The target is an SH3b domain-containing protein from Rhodobacterales.

Target sequence: MQLTTRFAALLFVLSGVSSPALASEACEVVATVAGAASVPLHAEPDESSDLLYLVPVGDIVLYPQQDMAPAQSESWLWVRHDRTQRDIWQSGIAGWLRVENVTDCG

Starting minibinder: QLRSIALAFPRKGKPSAVLEFTVPPGASKEEIRRAIDEAAAKAGDVDPAQIERAFQKLVDYLDQNPDELRVVAYFDKNGNVRFLENLQ

Here is the predicted structure of the unmutated complex.
Amino acid sequence: MQLTTRFAALLFVLSGVSSPALASEACEVVATVAGAASVPLHAEPDESSDLLYLVPVGDIVLYPQQDMAPAQSESWLWVRHDRTQRDIWQSGIAGWLRVENVTDCG
Amino acid sequence: QLRSIALAFPRKGKPSAVLEFTVPPGASKEEIRRAIDEAAAKAGDVDPAQIERAFQKLVDYLDQNPDELRVVAYFDKNGNVRFLENLQ
Repeated sequence: MQLTTRFAALLFVLSGVSSPALASEACEVVATVAGAASVPLHAEPDESSDLLYLVPVGDIVLYPQQDMAPAQSESWLWVRHDRTQRDIWQSGIAGWLRVENVTDCG
Repeated sequence: QLRSIALAFPRKGKPSAVLEFTVPPGASKEEIRRAIDEAAAKAGDVDPAQIERAFQKLVDYLDQNPDELRVVAYFDKNGNVRFLENLQ
């Protein structure tokens, strides 16, 4: 079954490349205020929406979040954040960060 | 054992101000208020009325939850102070 070997390799490559708009990138969280240690992760793309977590500056988040349902905002990114930072590709909760709090995607 | 406290304040037209500080066991209300005021001055543009509301709720919460070493508060969309649950 020659297709199974090439299929397995192609699936890995296609999963990583074939959907660039759906592929997540690792991005670094940064503060917009000097000295701030964390930034708010919100339930909606709105500063008045519920806080889900405070994400430490320097943590890695994944963007774009693969299961996006809401419309994108010019000022907000739908990301996933793993609290332990040890399993970022497999674990975490999704929420909204402001675009200026995310840098170095890729 | 120090307690880690964070308060998230919405600001008009700006990202929320997240005030972070620690308090020792037995910190007085005055020490907690001073820590909030110092952090708010550093962040800038924090509404004094929200500072007062957050302060009152935080003091009550700390008294009712003496074993919580990490406390995070924010304002919900109705302007009520809430505390994050399920922190480690």

Every structure and binding effect described here is a computational prediction, not a measurement.

## Design 1

Q: What does E20F do on the binder's second strand?

A: It underperforms the starting design in silico. Binder E20 hydrogen-bonds to target S38 and the backbone of A37, and rests against A37. Phenylalanine's side chain cannot make those bonds, a likely reason for the loss, although the variant has no reliable placement on the target.

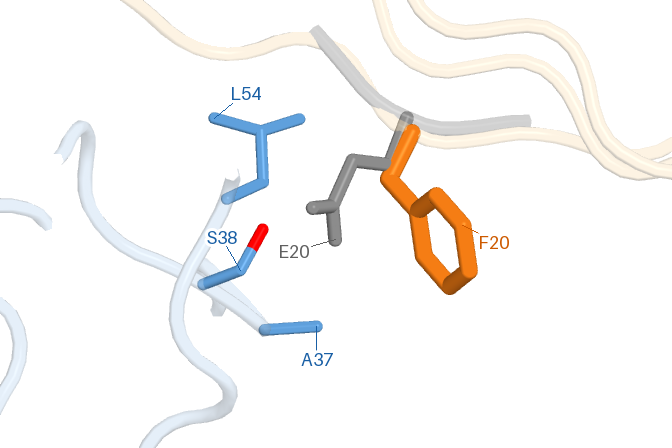
E20F overlaid on the earlier pose, with the old side chain in gray, the new one in orange and target A37, S38 and L54 in blue. Only one of the repeated predictions is pictured each time, with dashes for its possible hydrogen bonds; the text goes by what most predictions agree on, which may be fewer bonds.

## Design 2

Q: How does K14S+E20L fare?

A: The pair is expected to hurt. Binder K14, in a loop, only grazes target E47, while leucine removes the hydrogen-bonding group of binder E20. That makes E20L the likelier culprit, but the changes are not separated and their new contacts are uncertain.

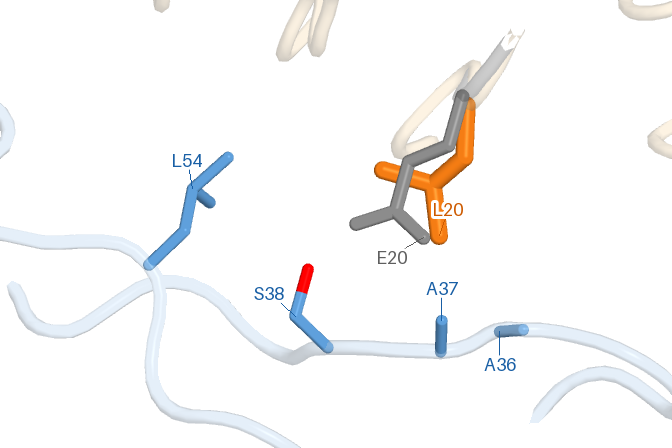
E20L overlaid on the earlier pose, beside target A36, A37, S38 and L54.

## Design 3

Q: What about E20I?

A: The modelled interface deteriorates, and no dependable binding arrangement emerges. Isoleucine generally suits strands, but it has nothing polar to offer target S38 or the backbone of A37, which may matter more here.

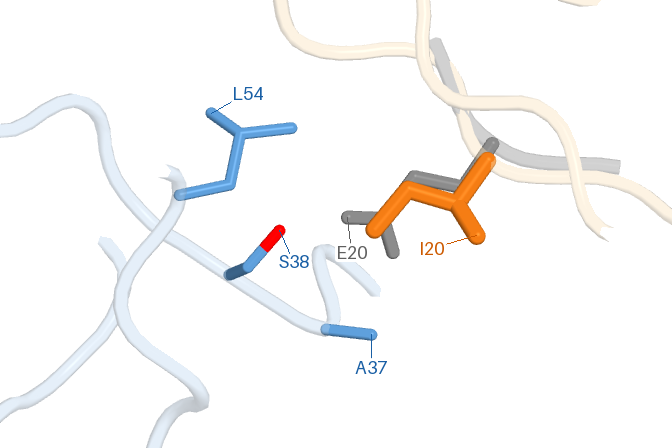
E20I on the earlier pose, near target A37, S38 and L54.

## Design 4

Q: What happens with S16P, in a binder loop?

A: It underperforms the start in silico. Binder S16 hydrogen-bonds to target E47 through both backbone and side chain. Proline has neither an amide hydrogen nor a hydroxyl, so it plausibly forfeits both bonds, though the model is too unsure to show this.

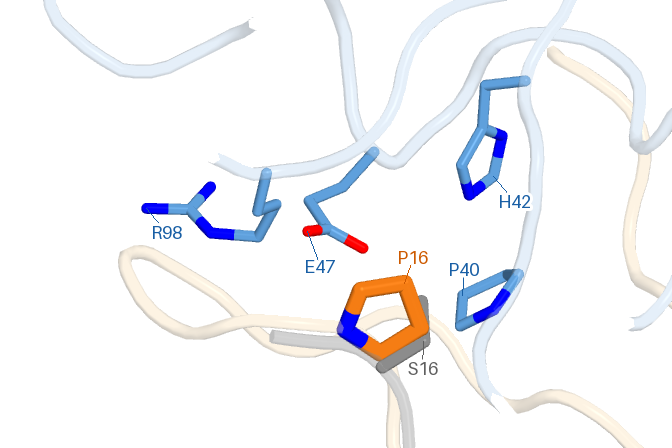
S16P superimposed on the earlier pose, with target P40, H42, E47 and R98.

## Design 5

Q: How does the binder's third strand take D76Y?

A: This change is expected to hurt. Binder D76 makes only glancing contact with target S48 and D50, and the tyrosine variant cannot be placed with confidence. The contacts do not explain the loss.

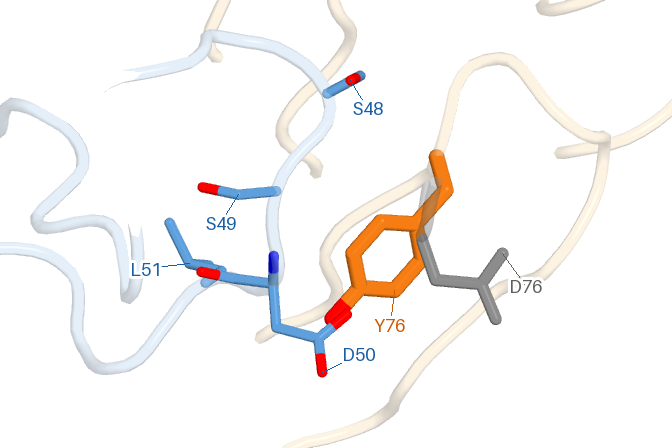
D76Y laid onto the earlier pose, alongside target S48, S49, D50 and L51.

## Design 6

Q: What is the effect of A6P, on the binder's first strand?

A: The modelled interface deteriorates. Binder A6 hardly reaches target L54, so there is little direct contact to lose. Proline interrupts the hydrogen bonding between strands and may disturb the binder's own sheet, but there is no trustworthy complex to confirm that.

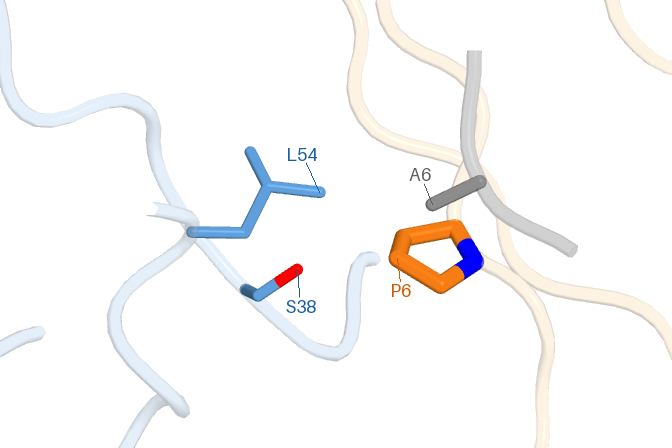
A6P on the earlier pose, with target S38 and L54.

## Design 7

Q: What does L84V do in the loop near the binder's C-terminus?

A: In silico, it underperforms the start. Binder L84 lies against target L51. Valine is still hydrophobic but is shorter and branches closer to the backbone, so it may fit that surface poorly. Where this variant sits is unresolved.

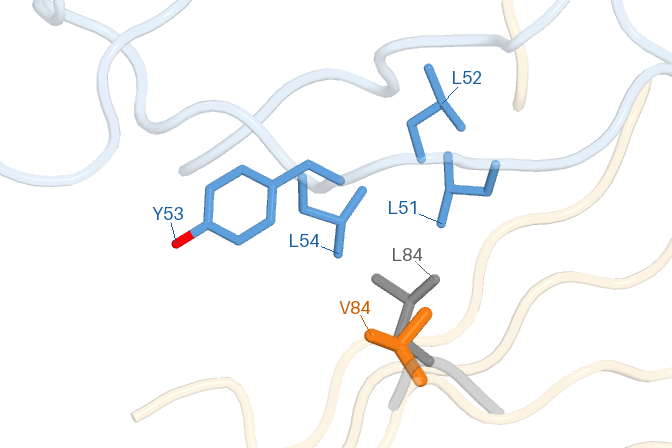
L84V overlaid on the earlier pose, beside target L51, L52, Y53 and L54.

## Design 8

Q: How do the two loop changes K77R+L84F turn out?

A: Together they are expected to hurt, and the binder's placement becomes uncertain. Binder K77 bonds to target S48 backbone to backbone, which arginine could in principle also do. Phenylalanine may suit target L51 less well than leucine does, but either change could be responsible.

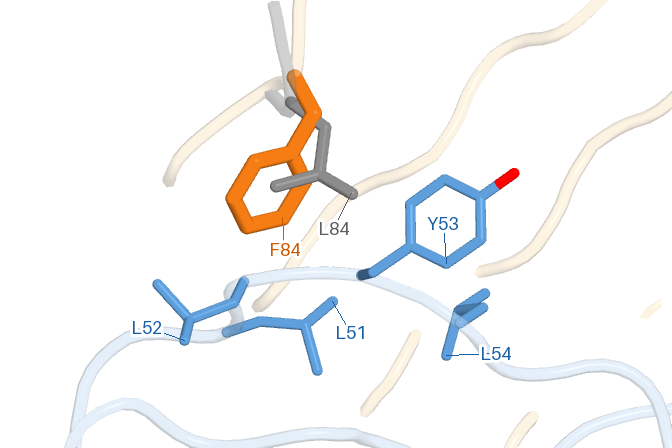
L84F superimposed on the earlier pose, with target L51, L52, Y53 and L54.

## Design 9

Q: What comes of V18S+A43V?

A: The design underperforms in silico, with no firm prediction of its contacts. Binder V18, on the second strand, nestles against target P40 and L54, while binder A43, in the first helix, just brushes target V33. A small polar serine could weaken the hydrophobic packing, though its effect is not isolated.

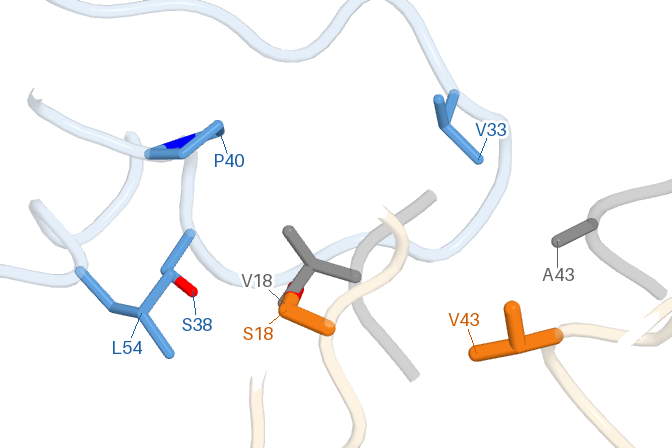
V18S and A43V with target V33, S38, P40 and L54.

## Design 10

Q: What about the adjacent changes D76F+K77M?

A: The modelled interface deteriorates. Binder D76 skirts target S48 and D50, and binder K77 shares a backbone hydrogen bond with S48. Two hydrophobic side chains may be a poor match for this polar target loop, but their contacts cannot be established.

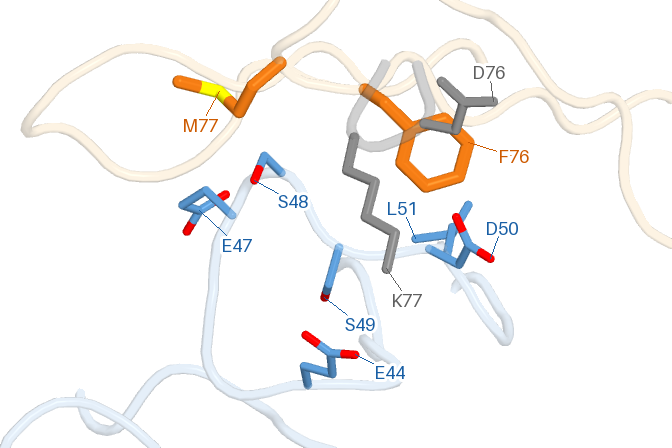
D76F and K77M on the earlier pose, with target E44, E47, S48, S49, D50 and L51.

## Design 11

Q: How does E20Y compare with the start?

A: It underperforms in silico and lacks a convincing bound position. Tyrosine can hydrogen-bond, but its neutral hydroxyl sits at the end of a rigid ring. With phenylalanine, leucine and isoleucine also losing, target A37 and S38 appear to prefer glutamate's flexible carboxylate.

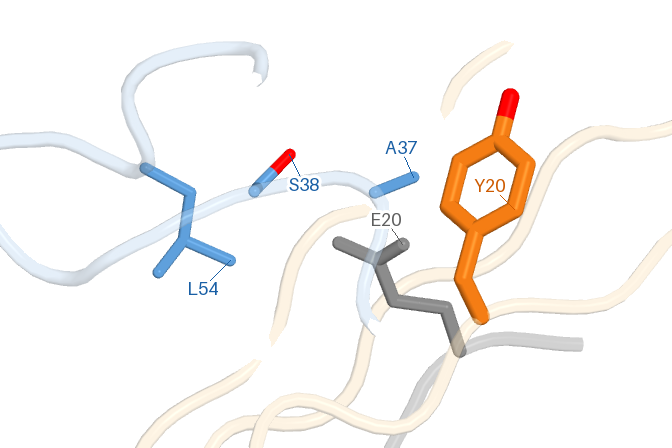
E20Y beside target A37, S38 and L54.

## Design 12

Q: What does Y74F do on the binder's third strand?

A: It is expected to hurt. Binder Y74 presses against target D50 and L51, and phenylalanine removes only its hydroxyl. That polar tip may suit the surroundings of D50, but Y74 shows no hydrogen bond to the target and the variant's geometry is unclear, so this remains a guess.

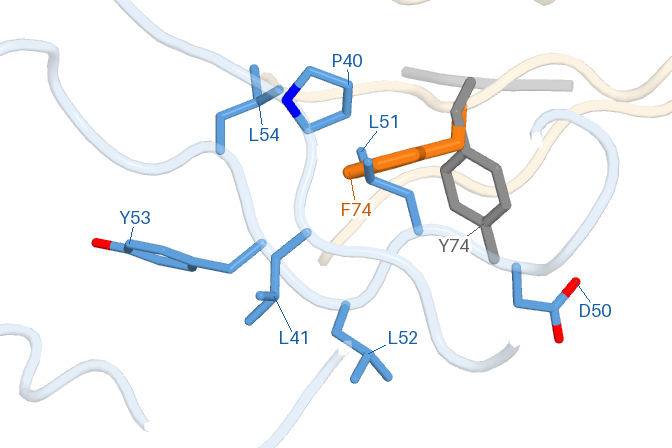
Y74F laid onto the earlier pose, among target P40, L41, D50, L51, L52, Y53 and L54.

## Design 13

Q: And Y74M?

A: The modelled interface deteriorates, so the start remains the best design so far. Methionine trades a flat ring for a flexible chain, perhaps covering target D50 and L51 less well. No reliable new contacts are available for comparison.

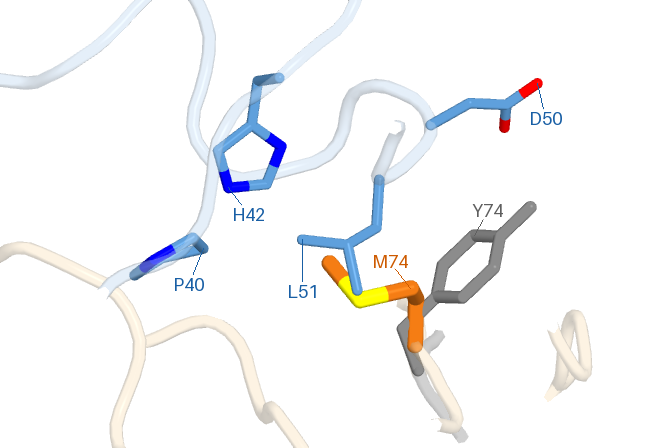
Y74M on the earlier pose, near target P40, H42, D50 and L51.

## Design 14

Q: What happens with K42V, in the binder's first helix?

A: It outperforms the start in silico and is carried forward. Binder K42 only grazes target A34, and valine has no persistent target contact. Elsewhere, binder P15 loses its packing against target E100, and binder K77 loses its backbone bond to target S48. These contacts do not account for the gain.

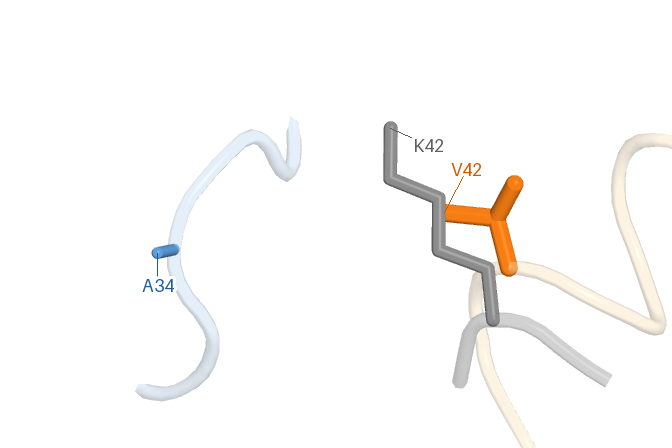
K42V with target A34.

## Design 15

Q: How does Y74W+Q88T fare on top of K42V?

A: It underperforms the best design so far by a wide margin in silico, leaving no credible bound arrangement. Binder Q88, at the chain's end, has no lasting target contact, whereas binder Y74 lies against target D50 and L51. Tryptophan's larger ring is the natural suspect, although it is not tested alone.

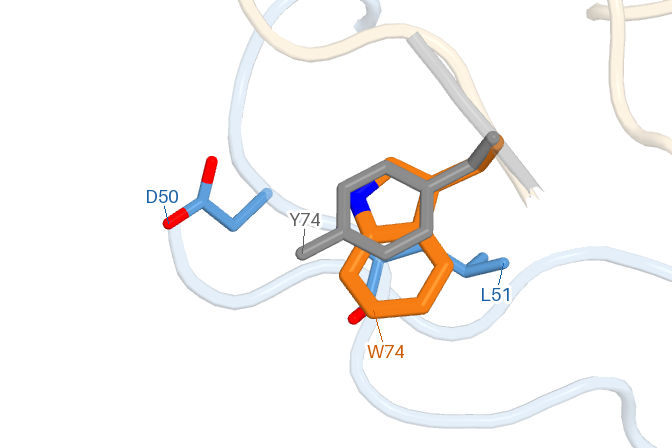
Y74W overlaid on the earlier pose, beside target D50 and L51.

## Design 16

Q: What is the effect of L84Y?

A: The modelled interface deteriorates sharply. In the best design so far, binder L84 fits against target L51, L52 and Y53, while the tyrosine variant cannot be positioned reliably. Since smaller valine also loses, as does the pair containing phenylalanine, this patch seems to favor leucine's particular shape.

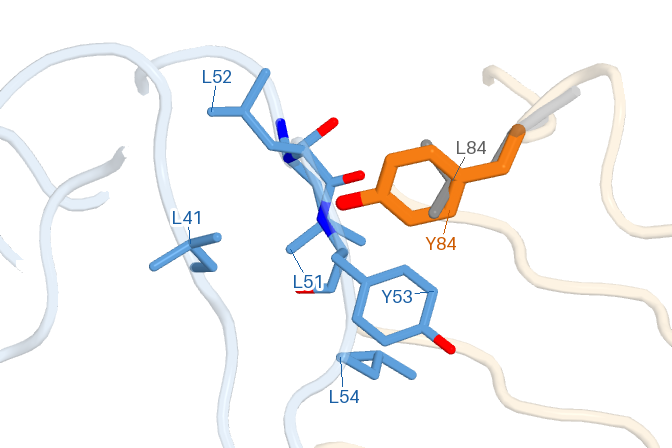
L84Y on the earlier pose, with target L41, L51, L52, Y53 and L54.

## Design 17

Q: What comes of Y74W+K77H?

A: The pair is expected to hurt badly, and its contacts are indeterminate. Binder K77 at this stage only skims target S48 and D50, while binder Y74 supplies packing against target D50 and L51. Both designs containing Y74W lose heavily, which points toward tryptophan without proving it responsible.

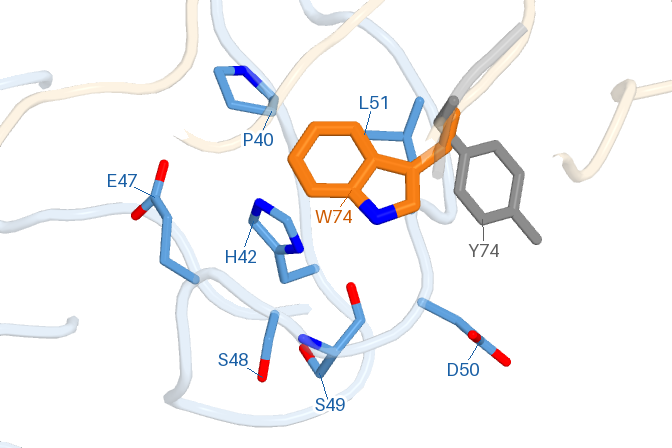
Y74W superimposed on the earlier pose, among target P40, H42, E47, S48, S49, D50 and L51.

## Design 18

Q: How does K77H+L87P turn out?

A: The modelled interface improves, and both changes join K42V in the best design so far. Binder H77 recovers the backbone-to-backbone hydrogen bond with target S48, where lysine had only a light touch. In the terminal loop, binder L87 had rested on target Y53, and proline keeps no regular contact.

Elsewhere, binder P15 regains its packing against target E100, and binder Q88 settles against target R83. Binder S16 loses its backbone bond to target E47, and binder R70 loses a hydrogen bond to target Y53. The loops may be seating themselves more favorably overall, but neither change can take the credit alone.

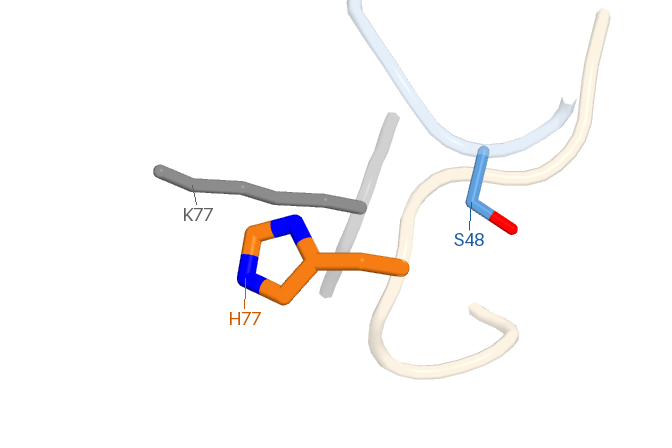
K77H beside target S48.

## Design 19

Q: What does P15E do in a binder loop?

A: It outperforms the best design so far by a large margin in silico and is kept. Binder P15 simply leaned on target R98 and E100. Glutamate packs against target A31, T32, V33 and N101, and hydrogen-bonds to the backbones of T32 and V33 and the side chains of T32 and N101. Its own backbone also bonds to target E100.

The likely explanation has two parts: a carboxylate can accept hydrogen bonds from several nearby donors, and replacing proline frees a backbone NH to donate one. Together these apparently outweigh the like charge of nearby target E100. The backbone of binder G13 also gains bonds to target E47 and R98, while binder V18 loses contact with target P40 and binder E20 loses its bond to the backbone of target A37.

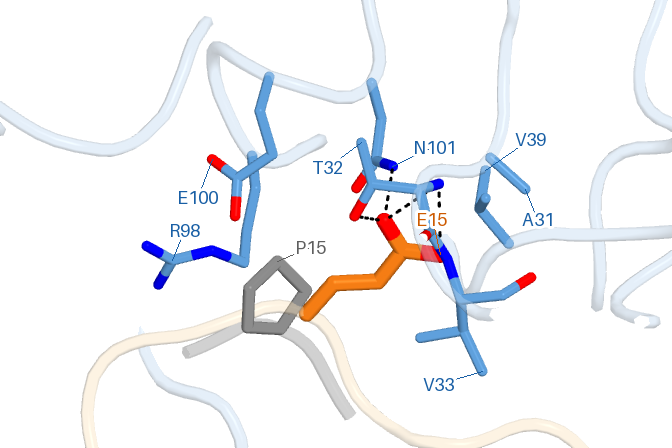
P15E among target A31, T32, V33, V39, R98, E100 and N101.

## What this target wants

The best design overall is K42V+K77H+L87P+P15E. It far outperforms the start in silico, and its interface is predicted with confidence.

Final sequence: QLRSIALAFPRKGKESAVLEFTVPPGASKEEIRRAIDEAAAVAGDVDPAQIERAFQKLVDYLDQNPDELRVVAYFDHNGNVRFLENPQ

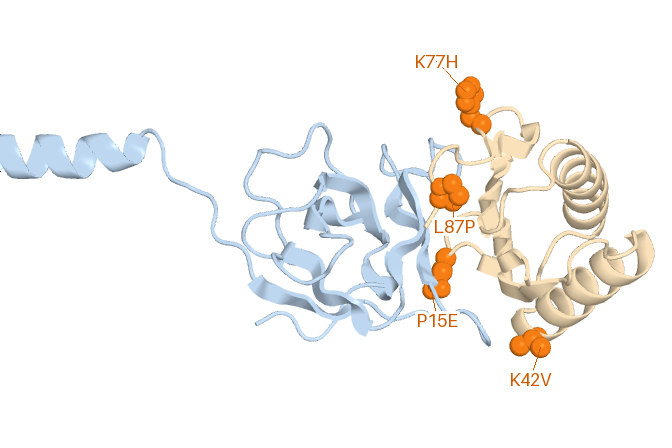
The whole final complex, with the target in pale blue, the binder in pale orange and side chains that differ from the start as orange spheres.

The predictions favor glutamate at two binder positions. E15, the source of the largest gain, forms a hydrogen-bond network with target T32, V33 and N101. E20 bonds to the side chain and backbone of target S38, and every design with an aliphatic or aromatic replacement underperforms in silico.

They also favor closely fitted packing along target D50 to L54. Binder V18 and V72 supply small hydrophobic side chains against target L54. Binder position 74 does best with tyrosine against target D50 and L51, and position 84 with leucine against target L51 and Y53. Even the conservative Y74F and L84V are expected to hurt.

Around these positions, the models favor loops that offer their backbones, with binder G13 bonding to target E47 and R98, and binder H77 to target S48. In the final complex, binder Q88 also hydrogen-bonds to target R83, binder P10 touches target E47, and binder V42 rests on target A34. The evidence for binder H77 and P87 supports them only as a pair.

The predictions argue against proline at binder positions 6 and 16, tyrosine at 76 or 84, and methionine at 74. On the weaker evidence of paired changes, they also disfavor serine at 18, phenylalanine at 76 or 84, and tryptophan at 74.